# Side-chain requirements of a nanobody interface with a DUF2922 protein

A surface that mixes exposed hydrocarbon with polar groups poses a double problem: a binder must cover the nonpolar side chains closely while compensating for the water it strips from their polar neighbours. The site examined here, on a DUF2922 family protein from Eubacterium, was of this kind. All structures and effects described below were predicted by a structural model and, though plausible, have not been verified by experiment.

Target sequence: METITTKTLELEFNLTNGDRYTLSLPDYLADLTQEQIETAAAIIVAKKLFVPDGVNLDSLFGFQYVDKIVRKTEV

Starting nanobody: DVQLVESGGGLVQPGGSLRLSCVASGFNFLVVLNGWVRQAPGKGLEWVSYIEIGGNIYYADSVEGRFAISRDNAKNTLYLQMNRLKPEDTAVYYCAKEYIDLSGPPGELRYIAGQGTQVTVSS

The predicted pose of the binder on its target:
Amino acid sequence: METITTKTLELEFNLTNGDRYTLSLPDYLADLTQEQIETAAAIIVAKKLFVPDGVNLDSLFGFQYVDKIVRKTEV
Amino acid sequence: DVQLVESGGGLVQPGGSLRLSCVASGFNFLVVLNGWVRQAPGKGLEWVSYIEIGGNIYYADSVEGRFAISRDNAKNTLYLQMNRLKPEDTAVYYCAKEYIDLSGPPGELRYIAGQGTQVTVSS
Repeated sequence: METITTKTLELEFNLTNGDRYTLSLPDYLADLTQEQIETAAAIIVAKKLFVPDGVNLDSLFGFQYVDKIVRKTEV
Repeated sequence: DVQLVESGGGLVQPGGSLRLSCVASGFNFLVVLNGWVRQAPGKGLEWVSYIEIGGNIYYADSVEGRFAISRDNAKNTLYLQMNRLKPEDTAVYYCAKEYIDLSGPPGELRYIAGQGTQVTVSS
């Protein structure tokens, strides 16, 4: 049995068209505060550093930490 | 402070392979763009390959199919696998990052490159 753990930080953005988009950031730096995450998100929006499918980001809706644990058995 | 250290360059015959590494240290930052830039003798800087914040990867036309960029985030290391090397790949290769510096408010978008590693492809 093999166990695989993946840690990601997900930033949820409101798009300018009213939809939402989740940007996944693998292996984010530890010890980021909420203020730091919000600051980073504001820069991503203002500088248009990521434009999913040609639709601009409007604002950060929220963020979450996701820990994925896979327990794999090969036969 | 922030440091980028490249390694893995050297002298190789045409058709050979090299793997470049870039180890980052001192980062308390969100990386927006992470990649490799090269400068051939007497030439300007050229982006070779980079990974964008969404995970999309770019390759220059001259290296696509021969070079492969990858990242080991647990080791904070960026790699460039260079296969089927040609004399025209001879250059100094620099690791470069665009990042959001969060060490103080209000945060800033910054750029950094390492010292470079020489790749020479010659018979």

Numbering runs sequentially along each chain and follows no antibody convention. Initially, binder I53 lay against target strand residues L23 and L25, together with I44 and F50, and binder L30 also met target L25. Binder I100 and L102 covered the target helix from Q36 to I43. Among the target's loop residues, L49 met binder V32 and L109, L29 met binder F27, and D27 met binder N73.

At each step, a script made substitutions in the incumbent, the best design so far. They were carried forward only if the prediction improved.

## 1. N28Y + F29Y + V31L

Binder N28 grazed target L29, L32 and Q36, binder F29 grazed target L29, and binder V31 had no stable contact. The predicted grip of the variant tightened, and it became the incumbent. Binder Y29 and L31 packed against target L29 and D27, respectively, each forming a hydrogen bond between backbones, while binder Y28 only brushed target D27. Better seating of the loop's main chain may have explained the gain, although no single substitution could be credited.

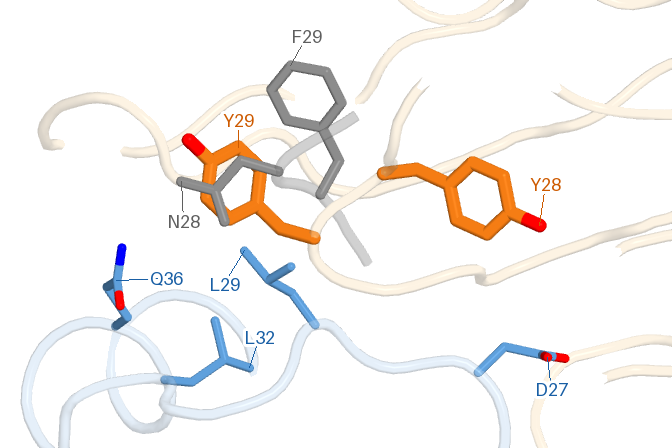
F29Y and N28Y are shown near target D27, L29, L32 and Q36, with old side chains gray, new ones orange and target residues blue. In every panel, a dashed line is a polar contact in that particular model; the text follows the consensus of the predictions, so the two can differ.

## 2. L30V + I100W + L109W

Binder L30 rested on target L25 and Y28, binder I100 on target A40 and I43, and binder L109 on target L49. The variant was predicted to bind far worse, and no reliable complex emerged. Two bulky indoles may have been too much for spaces fitted to aliphatic chains, while valine shortened the reach of position 30.

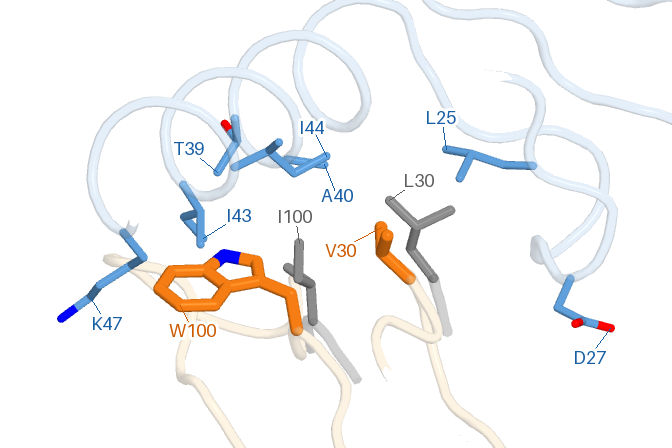
L30V and I100W are overlaid on the earlier pose, near target L25, A40 and I43.

## 3. F27W + Y28L + L109T

Binder F27 lay against target L29, binder Y28 brushed target D27, and binder L109 covered target L49. The computed effect on binding was strongly unfavorable. The nanobody could not be placed with confidence, so the cause remained uncertain, but a short, polar threonine would plausibly cover target L49 less well.

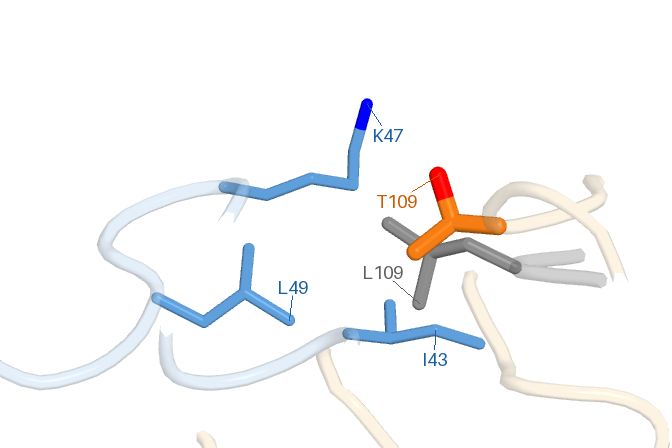
L109T is shown with target I43, K47 and L49.

## 4. Y28N + N34D + N56K

Binder Y28 had only its glancing contact with target D27, and binder N34 and N56 had no persistent partners. Together, the substitutions boosted predicted binding and were carried forward.

The restored N28 formed a hydrogen bond to target Q36, a natural pairing for amides, and binder L102 gained target L32. Binder D34 and K56 made no steady contact. The new interactions may have outweighed three losses: binder F27's packing and binder Y29's backbone bond with target L29, and binder R71's salt bridge with target D27.

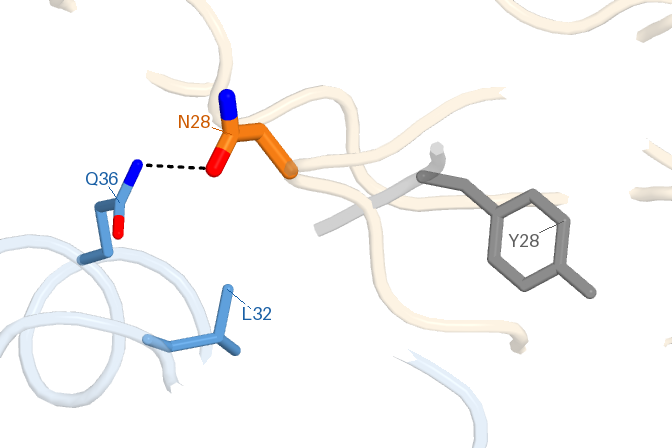
Y28N is shown near target L32 and Q36, with the old binder superimposed on the new pose.

## 5. L31V + I53L + L109P

Binder L31 now packed against target Y28 and made a backbone hydrogen bond to it. Binder I53 met target L23, L25, I44 and F50, and binder L109 met target L49. The modelled grip loosened greatly.

V31 scarcely reached target Y28, L53 lacked the contact with target L25, and P109 touched target I43 and L49. Binder G104 and P106 gained helix contacts, but binder I100 lost target A40 and I44, and binder Y29 lost target L29. The shorter valine and rigid proline may have unsettled their respective loops.

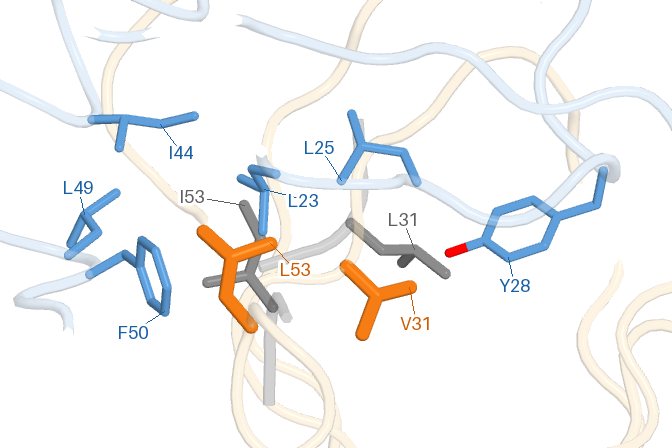
I53L and L31V are shown with target L23, L25, Y28, I44 and F50.

## 6. I53F + L102S

Binder I53 occupied the nonpolar patch around target L23 and I44. Binder L102 lay across target L32, Q36, T39 and A40, with a backbone hydrogen bond to Q36. The variant was expected to bind much worse and had no dependable binding geometry. Serine would remove most of leucine's packing surface, and phenylalanine may have fitted the patch poorly.

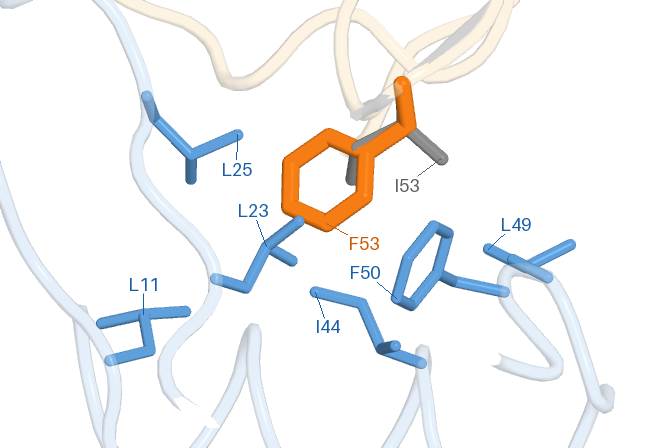
I53F is overlaid on the earlier pose, among target L23, L25, I44 and F50.

## 7. N28D + I100A

Binder N28 was hydrogen-bonded to target Q36, while binder I100 covered target A40, I43 and I44. The predicted effect on binding was highly unfavorable, and the nanobody's position was unresolved. Alanine probably left the helix face underpacked, while aspartate introduced a charge and removed the side chain's ability to donate a hydrogen bond.

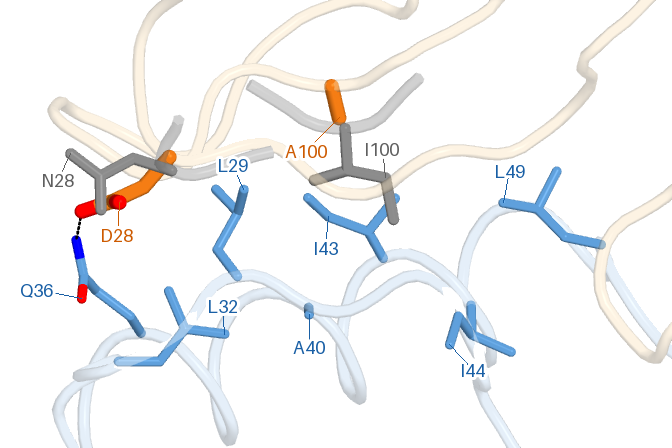
I100A and N28D are shown with target Q36, A40, I43 and I44.

## 8. N28V + I100T + L102I

All three binder residues engaged the target helix: N28 at target Q36, I100 around target I43, and L102 around target T39. In this binder, the substitutions sharply reduced computed binding, leaving no trustworthy complex. Valine could not replace the amide's hydrogen bond, threonine brought a hydroxyl to a nonpolar face, and isoleucine moved the branch point toward the backbone. Any of these could have contributed.

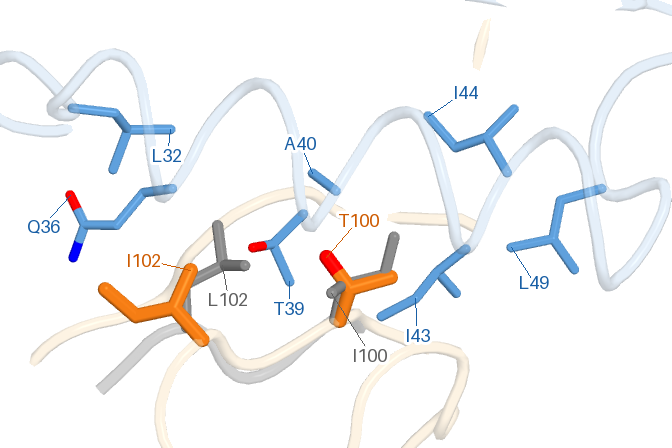
L102I and I100T are overlaid on the earlier pose, beside target Q36, T39, A40 and I43.

## 9. L31F + V32Q

Binder L31 held target Y28 through packing and a backbone hydrogen bond, and binder V32 touched target L49. The predicted grip loosened markedly, with no convincing arrangement of the chains. Glutamine's amide may have been costly to bury against leucine, or the phenyl ring may have crowded the target loop.

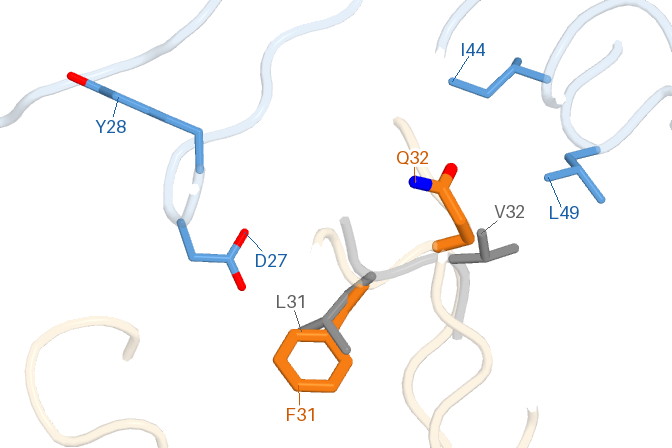
V32Q and L31F are shown with target D27, Y28, I44 and L49.

## 10. G26F + L31E

Binder G26 skimmed target L29, and binder L31 engaged target Y28. The variant probably bound worse, according to the model. F26 found no lasting partner, while E31 still packed against target Y28 but lacked the backbone hydrogen bond. That loss, or the replacement of a flexible glycine without any return in packing, could have explained the decline.

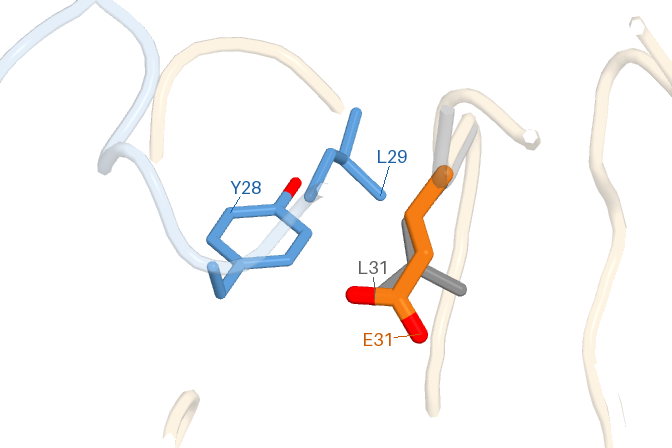
L31E is shown beside target Y28 and L29.

## 11. Y29W + L31V + L102S

Binder Y29 rested on target Y28 and L29, binder L31 on target Y28, and binder L102 on target L32 and the adjoining helix. The modelled effect on binding was severely unfavorable, and no contacts could be assigned reliably. L31V and L102S had each appeared in an earlier rejected variant, suggesting that the leucines mattered, although neither substitution was isolated.

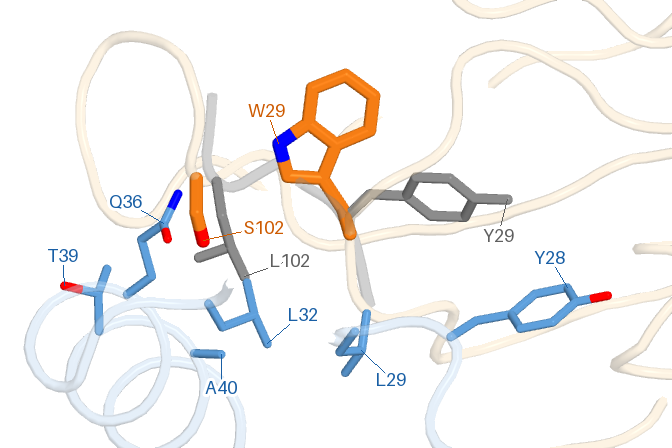
Y29W and L102S are shown with target Y28, L29, L32, Q36 and T39.

## 12. I53L + G54N

Binder I53 contacted target L23, L25, I44 and F50, whereas binder G54 only approached target L23, L25 and F50. The pair greatly boosted predicted binding and entered the incumbent.

L53 retained target L23, L25 and I44, while N54 took over the packing against target F50. Binder F27 regained target L29, and binder N73 formed a hydrogen bond to target D27. Sharing the patch between adjacent side chains may have seated the nanobody better. Since I53L had also been part of the rejected variant in step 5, leucine could not be assumed beneficial by itself.

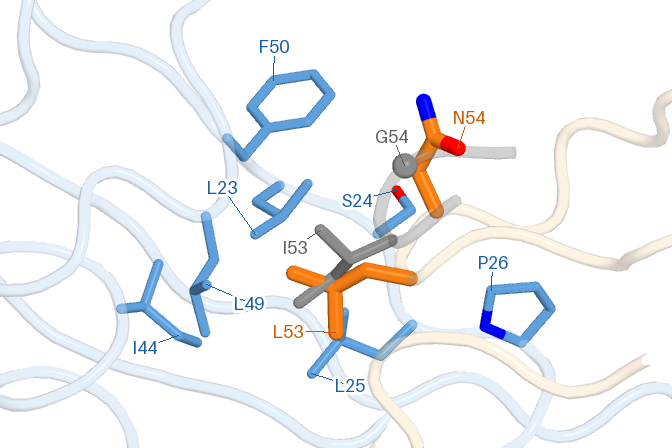
I53L and G54N are shown with target L23, L25, I44 and F50.

## 13. G26K + G55R + G107A

These binder glycines made only marginal contacts: G26 with target L29, G55 with target P26 and D27, and G107 with target T39 and I43. The computed grip loosened substantially.

R55 reached target P26 and A107 reached target T39, while K26 had no steady partner. However, binder Y29 lost target L29, and target D27 lost its packing with binder R71 and its hydrogen bond with binder N73. The added side chains may have displaced more valuable interactions than they created.

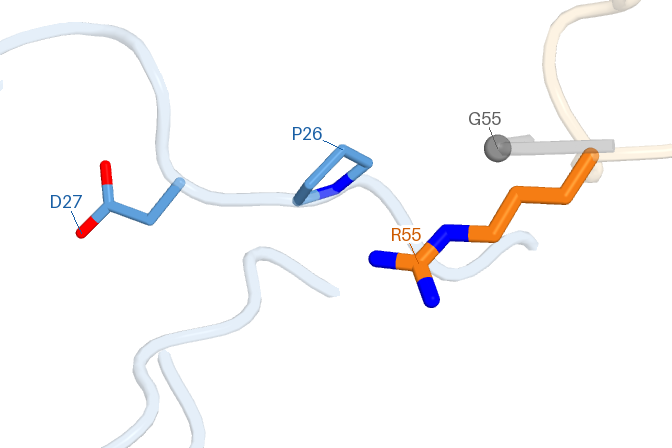
G55R is shown beside target P26 and D27.

## 14. L31V + L33H + Y58R

In this incumbent, binder L31 only grazed target D27 and L29, and binder L33 and Y58 had no stable target contact. The variant was predicted to bind far worse. V31 brushed target Y28, and H33 and R58 gained no partners. Binder F27 and Y29 lost target L29, and binder R71 lost target D27. These losses suggested an indirect effect on loop shape.

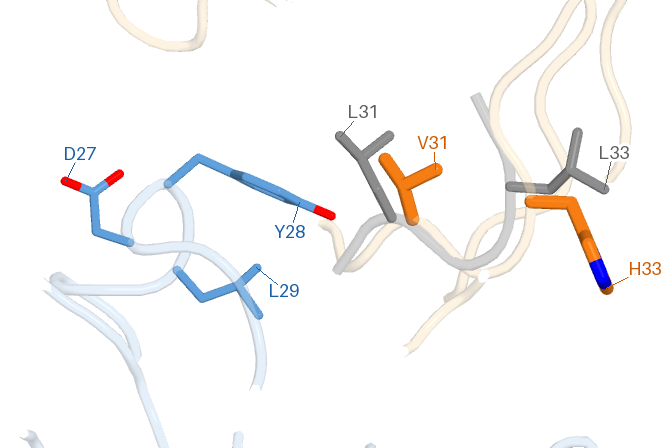
L31V and L33H are shown with target D27, Y28 and L29.

## 15. L53F + G55M + G107K

Binder L53 covered target L23, L25 and I44. Binder G55 skimmed target P26 and D27, and binder G107 skimmed target T39 and I43. The expected effect on binding was strongly unfavorable.

F53 kept the strand contacts but exchanged target I44 for target L49 and F50. M55 met target P26, and K107 met target T39. Binder F27 lost target L29, and binder N73 lost its bond to target D27. As in step 13, added bulk may have shifted the nanobody away from that target loop.

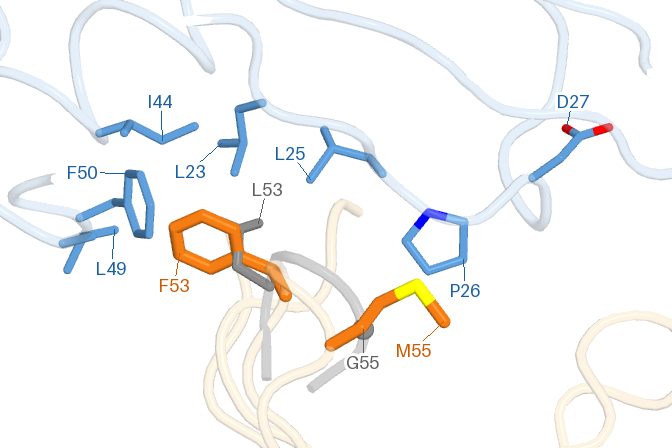
L53F and G55M are shown with target L23, L25, P26, I44 and F50.

## 16. F27Y + Y29W

Binder F27 and Y29 both packed against target L29. Although they preserved aromatic character, the substitutions greatly reduced modelled binding. Y27 made no persistent contact, and W29 hardly reached target L29. Packing around this leucine apparently depended on the particular shape and polarity of the rings.

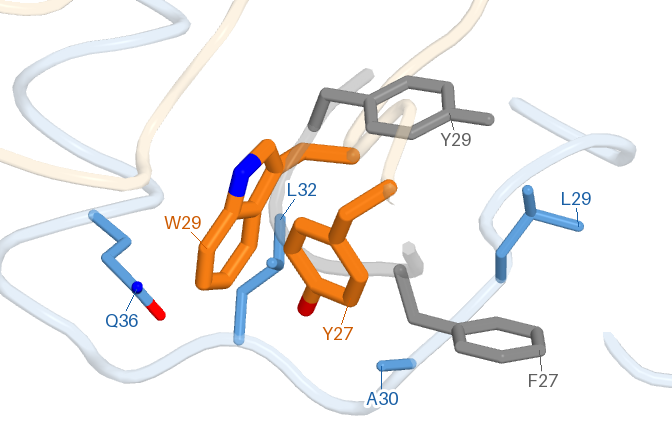
Y29W and F27Y are shown with target L29, A30, L32 and Q36.

## 17. L30I + L53Y + G55L

Binder L30 and L53 shared target L25, with L53 also meeting target L23 and I44, while binder G55 lay lightly against target P26 and D27. The predicted grip loosened drastically, and no credible complex was obtained. Tyrosine may have brought excess bulk and an unsatisfied hydroxyl into the nonpolar patch, though altered branching at position 30 or crowding at 55 could also have contributed.

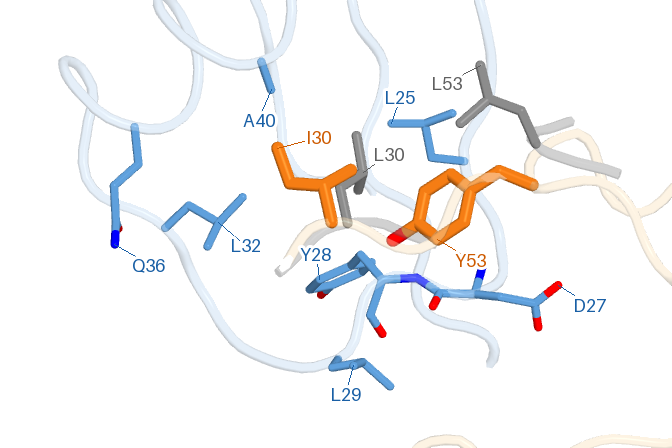
L53Y and L30I are overlaid on the earlier pose, near target L25, D27, Y28 and L29.

## The resulting design and the preferences of the site

The best design arose at step 12 and was predicted to bind far better than the starting nanobody. It carried F29Y + V31L + N34D + I53L + G54N + N56K, position 28 having returned to asparagine.

Final sequence: DVQLVESGGGLVQPGGSLRLSCVASGFNYLLVLDGWVRQAPGKGLEWVSYIELNGKIYYADSVEGRFAISRDNAKNTLYLQMNRLKPEDTAVYYCAKEYIDLSGPPGELRYIAGQGTQVTVSS

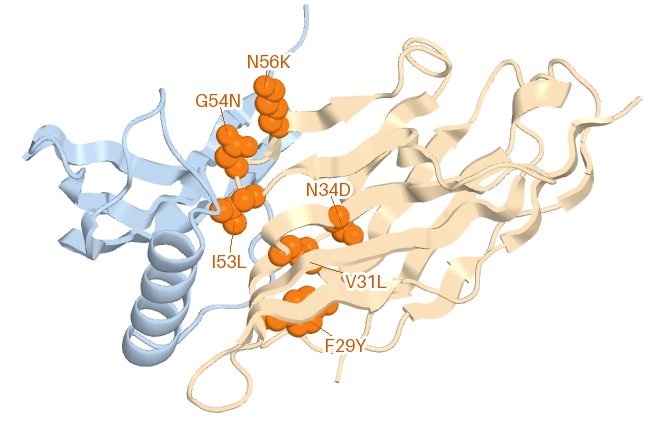
The final complex is shown with the target pale blue, the binder pale orange and the side chains that differ from the start as orange spheres.

The predictions favored medium-sized aliphatic side chains over the target's nonpolar surface. Binder L30 and L53 covered the strand, binder I100 and L102 covered the helix, and binder V32 and L109 met target L49. Binder N54 complemented L53 by covering target F50. Around target L29, the preferred binder rings were F27 and Y29, accompanied by N76, and leucine was favored at binder position 31 despite its slight final contact.

Polar interactions completed the favored interface. Binder N73 formed hydrogen bonds to target D27 and the backbone of target P26, binder R71 packed against target D27, and binder L102 kept its backbone bond to target Q36.

The predictions disfavored variants with aromatic rings at binder position 53, small or polar residues at 100 and 102, glutamine at 32, or replacements for leucines 30, 31 and 109 or glycines 26, 55 and 107. Because substitutions were always made in groups, these individual preferences remained inferences. Overall, the model favored close aliphatic packing that preserved the contacts with the target's P26–L29 loop over additional bulk at the rim.